Substitutions in a nanobody against a bacterial response regulator

The target was a bacterial response regulator transcription factor.

Target sequence: MISKDYKVLVVDDEDEVREMIRRILRFSNYQVIEARDGDEGLQKAVDEKPDLITLDIMMPGKDGFRLCAELKQHAATKHIPVVVLTVAGSRKKAMNAGADYYMNKLFSIDEFVKVINHLVGRRPSEQPSA

Starting nanobody, numbered sequentially along the chain: QVQLQESGGGLVQAGGSLRLSCAASGTTISNAYSGWYRQAPGKEREFVATIKRRGSTYYADSVKGRFTISRDNAKNTVYLQMNSLKPEDTAVYYCAVGKRSGDEGTLFSAYWGQGTQVTVSS

Predicted complex (target, then binder):
């Protein structure tokens, strides 16, 4: 059997938050692409075709709700699962914008990785041992 | 250990103002997410405002233009200035801090204050 290399795009304007998320995902054997704002996020989603996107709502300029809606309308990206990661507590707005999952940034690492694994369709045999 | 102490709540008439304070100990508030949440009886806790490490702010739509979050790093304190208060702002207000871990593999540990009651009468 051939294991798929999964790629995640992380969109967040805070360098330290992106670095932490990148380390968590790389530990779980994900390839990681980063974007610092909504325009860069959209462009990289089109160009790099990630298997999943995590995005923050609270970004300067194009906020994450608008980015999510644009991703779900764009032919090249509309099929990619989108996880909204934010401290802002609006699950309803995230789901209305087309998000596949909403998660508060004050989350447990174990829950975060489990959600990502599920949404990309990762089999248990492809996951690190607990 | 991280401790958060809210103050400044109370009873106020609609159109009035209150200023909430959240004094933190056991963490440096400028290196963390800090913010305010609120919970009305029978409802889920909802986001009100946050101030990011670099000082940028974000607000719930329901409070934009009326509430202002700020931070005094010297006092290790976060504030919420609430103007033009409405009865629907009535809730217990909680200060929250998301402390970053220095350890690889840990994202945030969440700390909450005990809450302060804000009651806005018509």
């Amino acid at each position: 059997m051939i294991s798929k290399d999964y790629k995640v795009l992380v969109v967040d304007d805070e360098d330290e938050v992106r670095e932490m998320i990148r380390r968590i995902l790389r530990f779980s054997n994900y390839q990681v692409i980063e974007a610092r704002d909504g325009d860069e996020g959209l462009q990289k989603a089109v160009d790099e075709k990630p298997d999943l996107i995590t995005l923050d709502i609270m970004m300067p300029g194009k906020d994450g709700f608008r980015l999510c809606a644009e991703l779900k309308q764009h032919a090249a990206t509309k099929h990619i699962p989108v996880v909204v990661l934010t401290v802002a507590g609006s699950r309803k707005k995230a789901m209305n914008a087309g998000a596949d999952y909403y998660m508060n940034k004050l989350f447990s690492i174990d829950e975060f990785v489990k959600v990502i694994n599920h949404l990309v369709g990762r089999r248990p045999s492809e996951q690190p041992s607990a | 250990q991280v401790q958060l102490q809210e103050s400044g709540g109370g009873l106020v008439q609609a159109g009035g103002s209150l200023r909430l304070s959240c004094a933190a100990s056991g963490t440096t508030i400028s290196n963390a997410y800090s913010g305010w949440y609120r919970q009305a009886p029978g409802k889920e806790r909802e986001f009100v405002a946050t101030i990011k490490r670099r000082g940028s702010t974000y607000y719930a739509d329901s409070v934009k233009g009326r509430f202002t979050i700020s931070r005094d790093n010297a006092k290790n304190t976060v504030y919420l200035q609430m103007n033009s208060l409405k009865p629907e702002d009535t809730a217990v207000y909680y200060c929250a801090v998301g402390k970053r871990s220095g350890d690889e593999g840990t994202l945030f540990s969440a700390y909450w204050g005990q809450g302060t009651q804000v009651t806005v009468s018509s």

All structures and effects on binding were computational predictions, not measurements.

Mutant 1. Were the binder to take on G to Y at position 102, in CDR3, the predicted result would be no change in binding. Neither residue held a steady contact with the target, so the starting design remained the baseline, the best design so far.

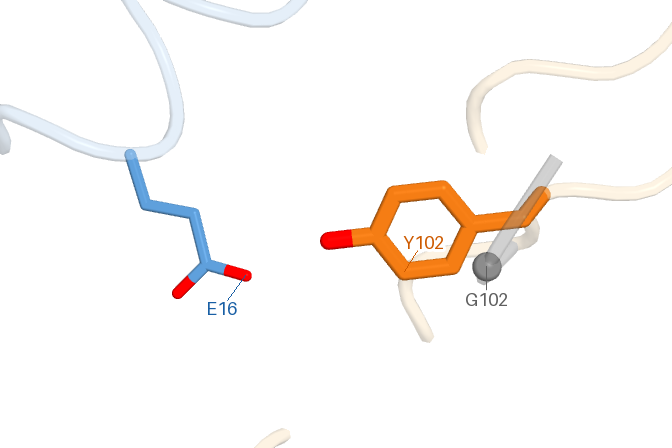
G to Y at position 102 beside target E16, with the old side chain gray, the new one orange and the target blue. Here and below, any dashes link polar atoms that lie close in one sampled model; only those that persist from model to model count as bonds in the text.

Mutant 2. In essence, E to S at position 104 left predicted binding where it was. This CDR3 glutamate had no stable partner, and serine only grazed target I109, suggesting that the charge mattered little. The baseline was kept.

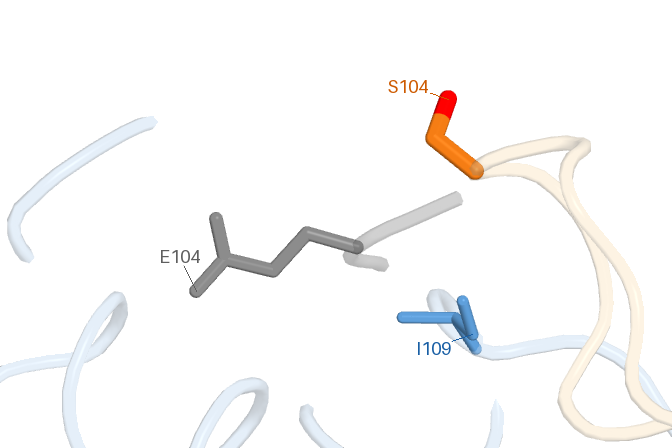
E to S at position 104 with target I109, the old binder laid onto the new pose.

Mutant 3. Predicted binding by the mutant with L to Q at position 107 trailed that of the baseline. The CDR3 leucine had nestled against target M20, I21 and F107, whereas the mutant could not be placed reliably. A polar amide probably suited this hydrophobic patch poorly, and leucine stayed.

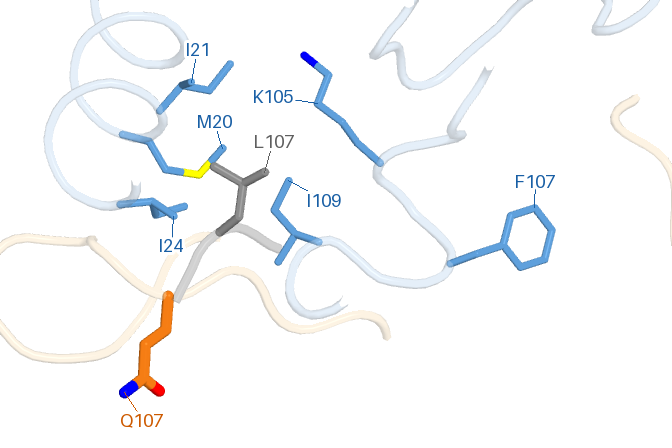
L to Q at position 107 with target M20, I21 and F107.

Mutant 4. With R to L at position 100, E to S at 104 and F to M at 108, all in CDR3, the computed result was improved binding. Arginine had rested on target M20 alone, while leucine also reached E16 and V17, plausibly fitting that helix better. S104 made no steady contact, and M108 kept phenylalanine's contacts with target K105 and L106 but not M20. This comparison could not apportion the credit, and all three substitutions entered the baseline.

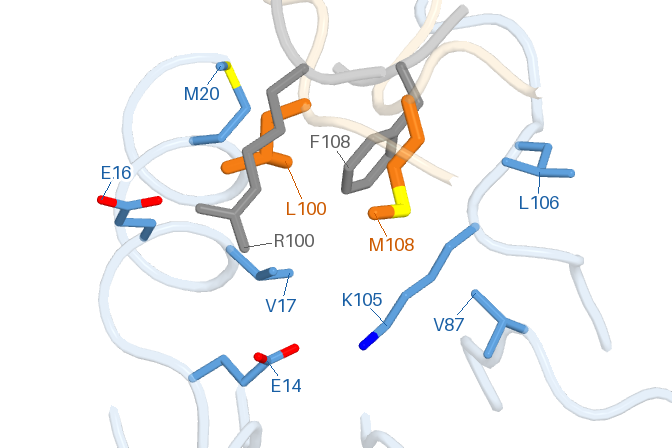
R to L at position 100 and F to M at 108 with target E16, V17, M20, K105 and L106.

Mutant 5. Put simply, Y to V at position 58 pushed predicted binding downward. The CDR2 tyrosine had covered target I57 and M58, but valine reached only M58, and the salt bridge from binder D61 to target K93 disappeared. Valine was perhaps too small to span this loop, and it was not adopted.

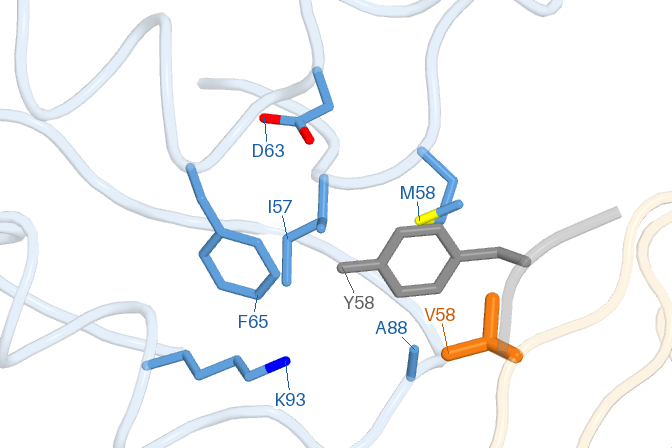
Y to V at position 58 with target I57, M58 and K93.

Mutant 6. With R to N at position 54 in CDR2 and L to E at 107 in CDR3, modelled binding fell short of the baseline. N54 lacked arginine's salt bridge to target D15. Leucine had lain against target M20, I21, K105 and F107, with a backbone hydrogen bond to F107, but glutamate only brushed M20, and the binder shifted. Either the lost bridge or a charge at the hydrophobic patch could have been responsible. Neither change was kept.

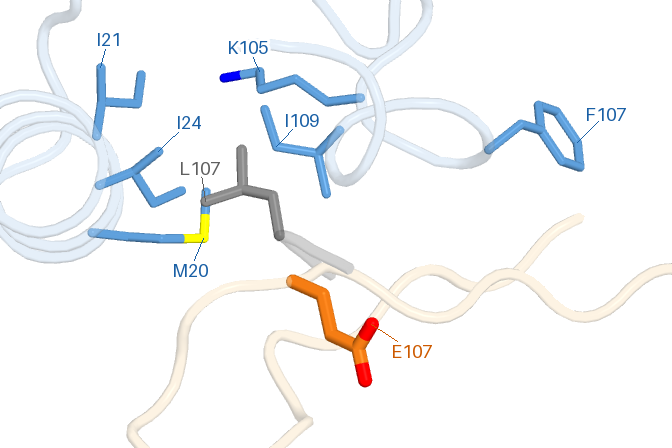
L to E at position 107 with target M20, I21, K105 and F107.

Mutant 7. Were the binder to take on T to R at position 50 and Y to L at 58, the expected result would be a large loss of binding. Both original CDR2 residues had leaned on target M58, the tyrosine also on I57, and the mutant had no dependable placement. A long, charged arginine may have crowded the site while leucine covered less of it, but their effects could not be separated. The baseline stood.

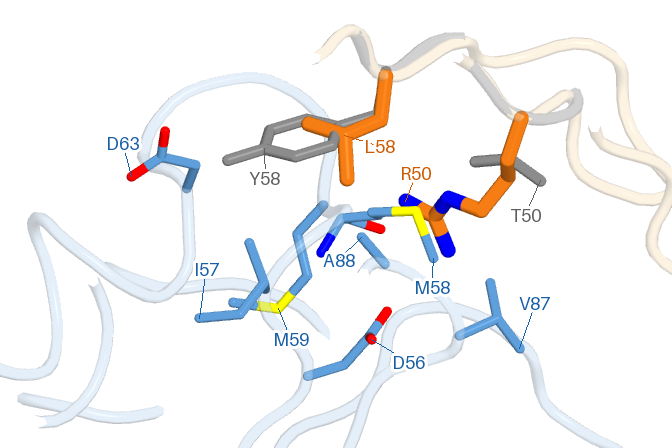
T to R at position 50 and Y to L at 58, laid onto the earlier design's pose, with target I57 and M58.

Mutant 8. Basically, T to N at position 106 pushed predicted binding upward. The CDR3 threonine had contacted target F107 and S108, whereas asparagine only skimmed S108, so the local contacts did not explain the gain. Elsewhere, binder Y33 met target M58, binder Y37 met target L106, and binder K52 formed a salt bridge with target E14, although other contacts lapsed. N106 joined the baseline.

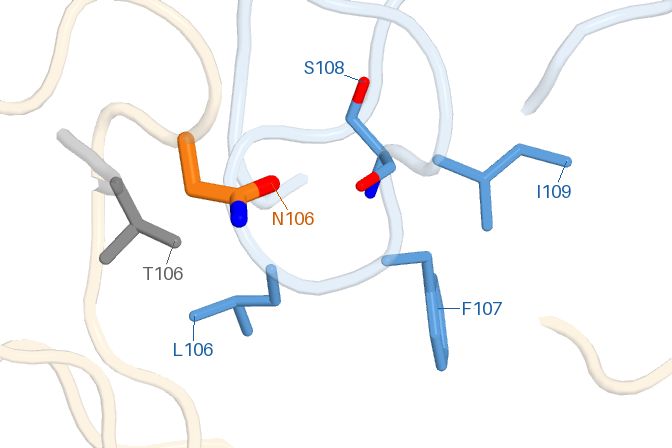
T to N at position 106 with target L106, F107, S108 and I109.

Mutant 9. With R to H at position 53, Y to R at 58 and S to M at 104, computed binding lagged far behind the baseline. In CDR2, histidine lost arginine's salt bridges to target E14 and E16, while R58 kept tyrosine's packing partners and added a bridge to target D63 and a hydrogen bond to the I57 backbone. In CDR3, M104 lost serine's backbone hydrogen bonds to target F112 and V113. Removing positive charge beside the glutamates was one plausible cause, though not an isolated one. All three substitutions were dropped.

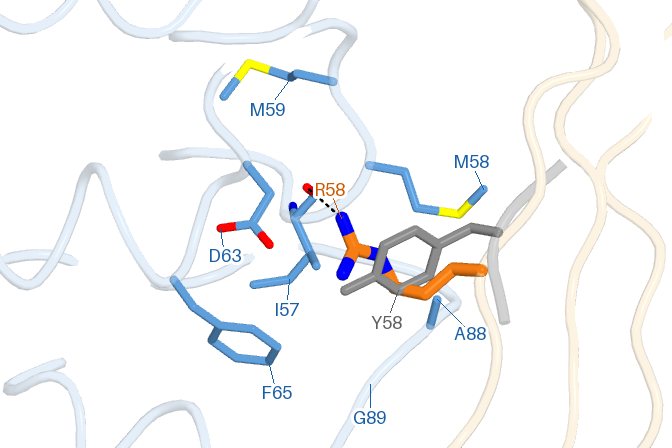
Y to R at position 58 with target I57, M58, D63 and A88.

Mutant 10. When the binder took on G to I at position 98 and G to Y at 102, the predicted result was better binding. Both CDR3 glycines had scarcely reached the target, but I98 now sat against target V87 and Y102 against target M20, probably burying more nonpolar surface. Y102 alone had been neutral in mutant 1, but in a different background, so the gain could not be assigned to I98. Both were carried forward.

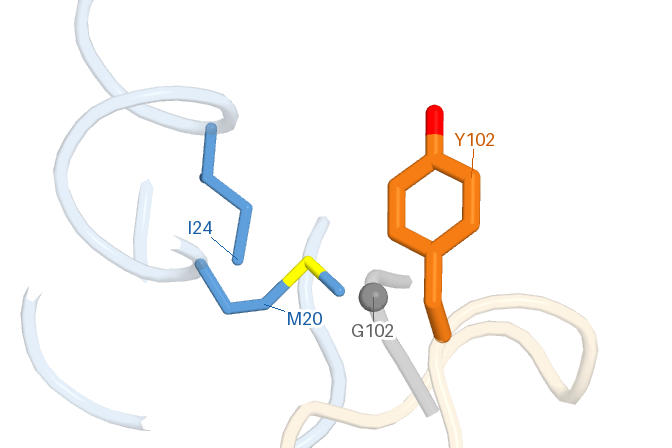
G to Y at position 102 with target M20 and I24.

Mutant 11. In effect, S to T at position 109 moved modelled binding neither up nor down. Both residues made only glancing contact from CDR3 to target L106, so the added methyl group apparently had little to do. Serine was retained.

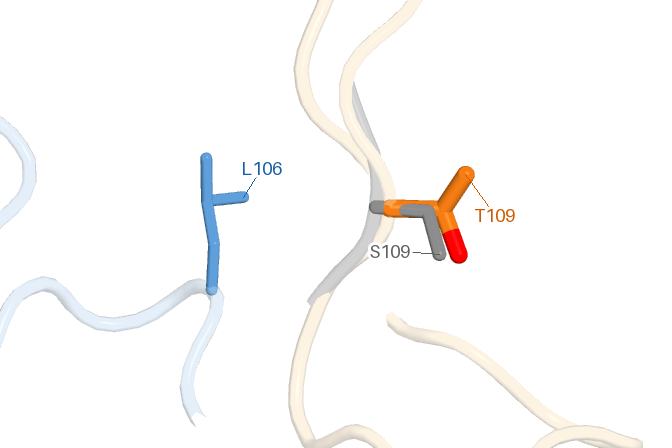
S to T at position 109 with target L106.

Mutant 12. Predicted binding by the mutant with M to E at position 108 and S to I at 109 fell far below that of the baseline. Glutamate still touched target K105 but lacked methionine's backbone hydrogen bond to it, and the backbone bond from binder L107 to target F107 also vanished. Isoleucine, like serine, hardly met target L106. The pair seemed to disturb the backbone pairing of CDR3, despite placing an acid near a lysine, and was discarded.

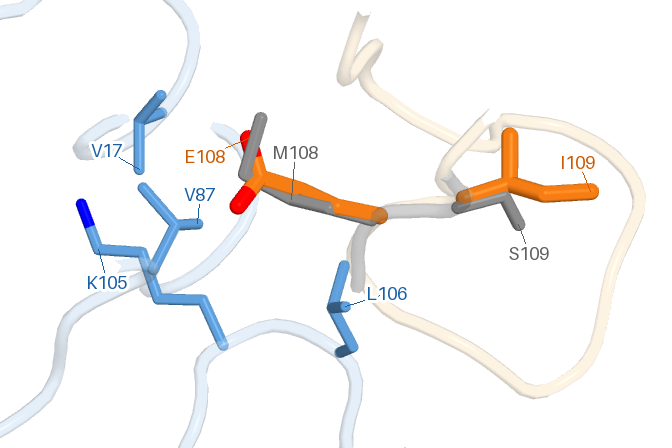
M to E at position 108 and S to I at 109 with target K105 and L106.

Mutant 13. Were the binder to take on M to F at position 108, restoring the starting residue, the computed result would be weaker binding. The ring contacted target V17 as well as K105, but the backbone hydrogen bonds to target K105 and F107 were again lost. A flexible, uncharged side chain may have accommodated that pairing best, and methionine stayed.

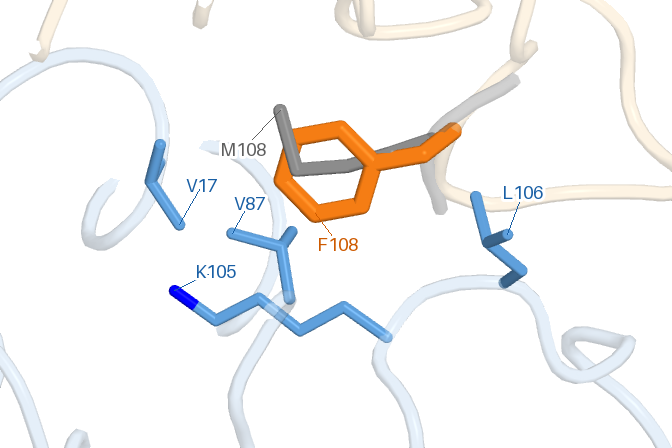
M to F at position 108 with target V17 and K105.

Mutant 14. In short, A to I at position 32 raised predicted binding. The CDR1 alanine had made no lasting contact, whereas isoleucine reached target E14 and V17. The larger side chain presumably filled space beside the valine and the nonpolar stem of the glutamate. Binder K52 also gained a salt bridge to target E14, and I32 entered the baseline.

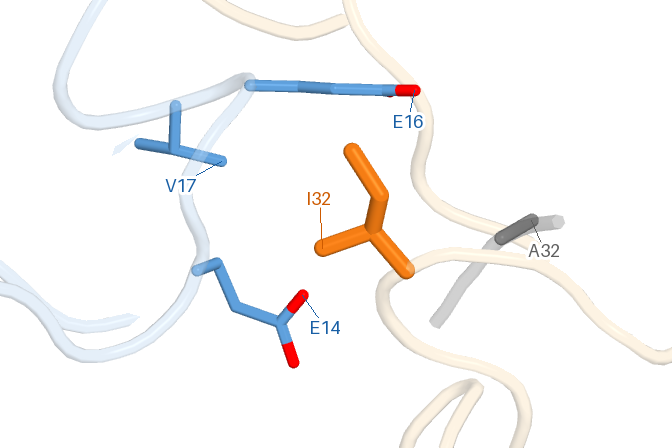
A to I at position 32 with target E14, E16 and V17.

Mutant 15. With L to R at position 107, modelled binding trailed that of the baseline. Arginine only brushed target M20, F107 and S108, giving up leucine's close packing and its backbone hydrogen bond. Together with the glutamine and glutamate mutants, this suggested that the patch favored a hydrophobic residue over a polar one of any charge. Leucine was kept.

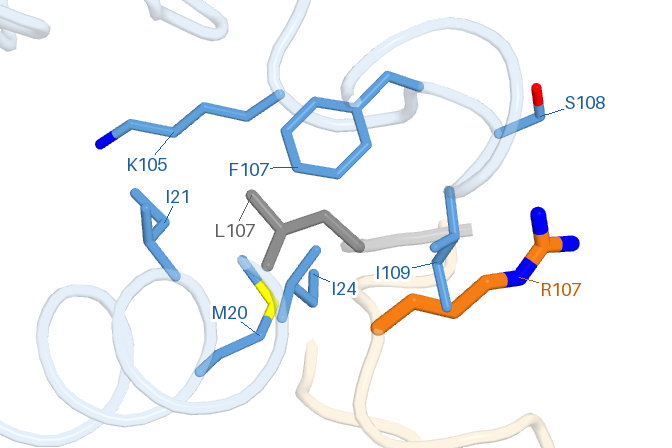
L to R at position 107 with target M20, I21, F107 and S108.

Mutant 16. When the binder took on S to G at position 30 and I to Y at 98, the predicted result was essentially unchanged binding. Position 30, in CDR1, had no steady contact either way. Y98 preserved isoleucine's contact with target V87 and added L106, so the site appeared to tolerate a ring without clear benefit. The baseline did not change.

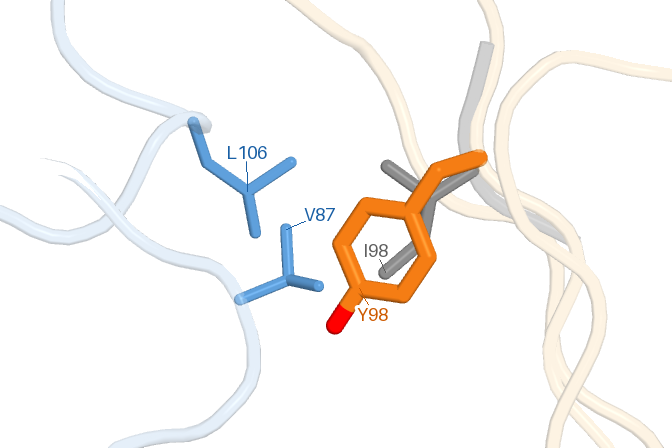
I to Y at position 98 with target V87 and L106.

Mutant 17. Basically, A to L at position 110 pushed computed binding downward. Both residues rested on target L106, but the mutant lost the backbone bond from binder M108 to target K105 and the contact of binder I32 with target E14. The extra bulk may have nudged CDR3 out of position, and alanine remained.

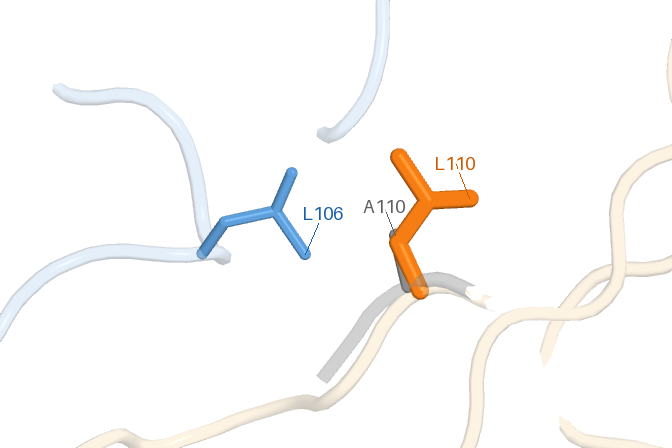
A to L at position 110 with target L106.

Mutant 18. With R to S at position 54, Y to E at 58 and I to Y at 98, predicted binding was weaker than that of the baseline. R54 had no steady partner by this stage, and serine only grazed target D13. E58 kept contact with target M58, traded M59 for A88 and formed a salt bridge with K93, while Y98 again met target V87 and L106. Since Y98 had been tolerated in mutant 16, losing the ring at 58 was a likely but unproven cause. None of the three was adopted.

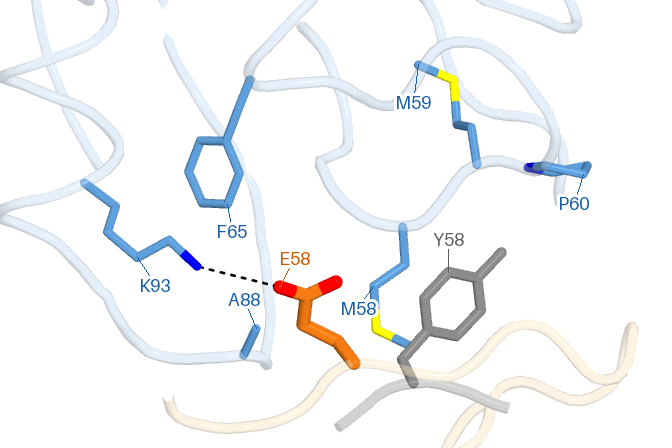
Y to E at position 58 with target M58, M59, A88 and K93.

The best design was mutant 14, which carried I32, I98, L100, Y102, S104, N106 and M108. Its interface was modelled with confidence, and its predicted binding was far better than that of the starting nanobody.

Final sequence: QVQLQESGGGLVQAGGSLRLSCAASGTTISNIYSGWYRQAPGKEREFVATIKRRGSTYYADSVKGRFTISRDNAKNTVYLQMNSLKPEDTAVYYCAVIKLSYDSGNLMSAYWGQGTQVTVSS

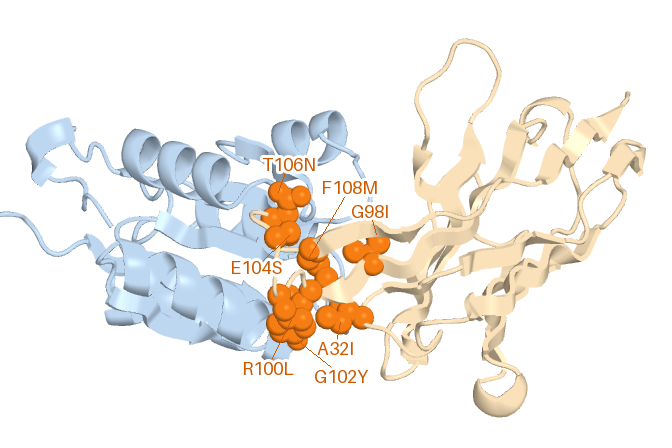
The final complex, with the target pale blue, the binder pale orange and side chains that differ from the start as orange spheres.

Against this target, the predictions favored a CDR3 with hydrophobic side chains and a backbone paired to the target's. Binder L107 covered target M20, I21 and F107, while flexible M108 and small A110 seemed to preserve the pairing. Nonpolar bulk was favored at binder position 32, facing target V17, and, in combination, at 98, 100 and 102, facing target V87, V17 and M20. Asparagine was preferred to threonine at 106, for unclear reasons.

In CDR2, the favored design kept small T50 and aromatic Y58 against target M58, with positive K52 and R53 facing the target's acidic D13, E14, E16 and D56. Binder Y33, Y37, F47 and D61 also supported the interface but, like K52, were never varied. The predictions argued against polar or charged residues at 107, phenylalanine at 108, leucine at 110 and removal of the ring at 58, even in mutants that gained a salt bridge.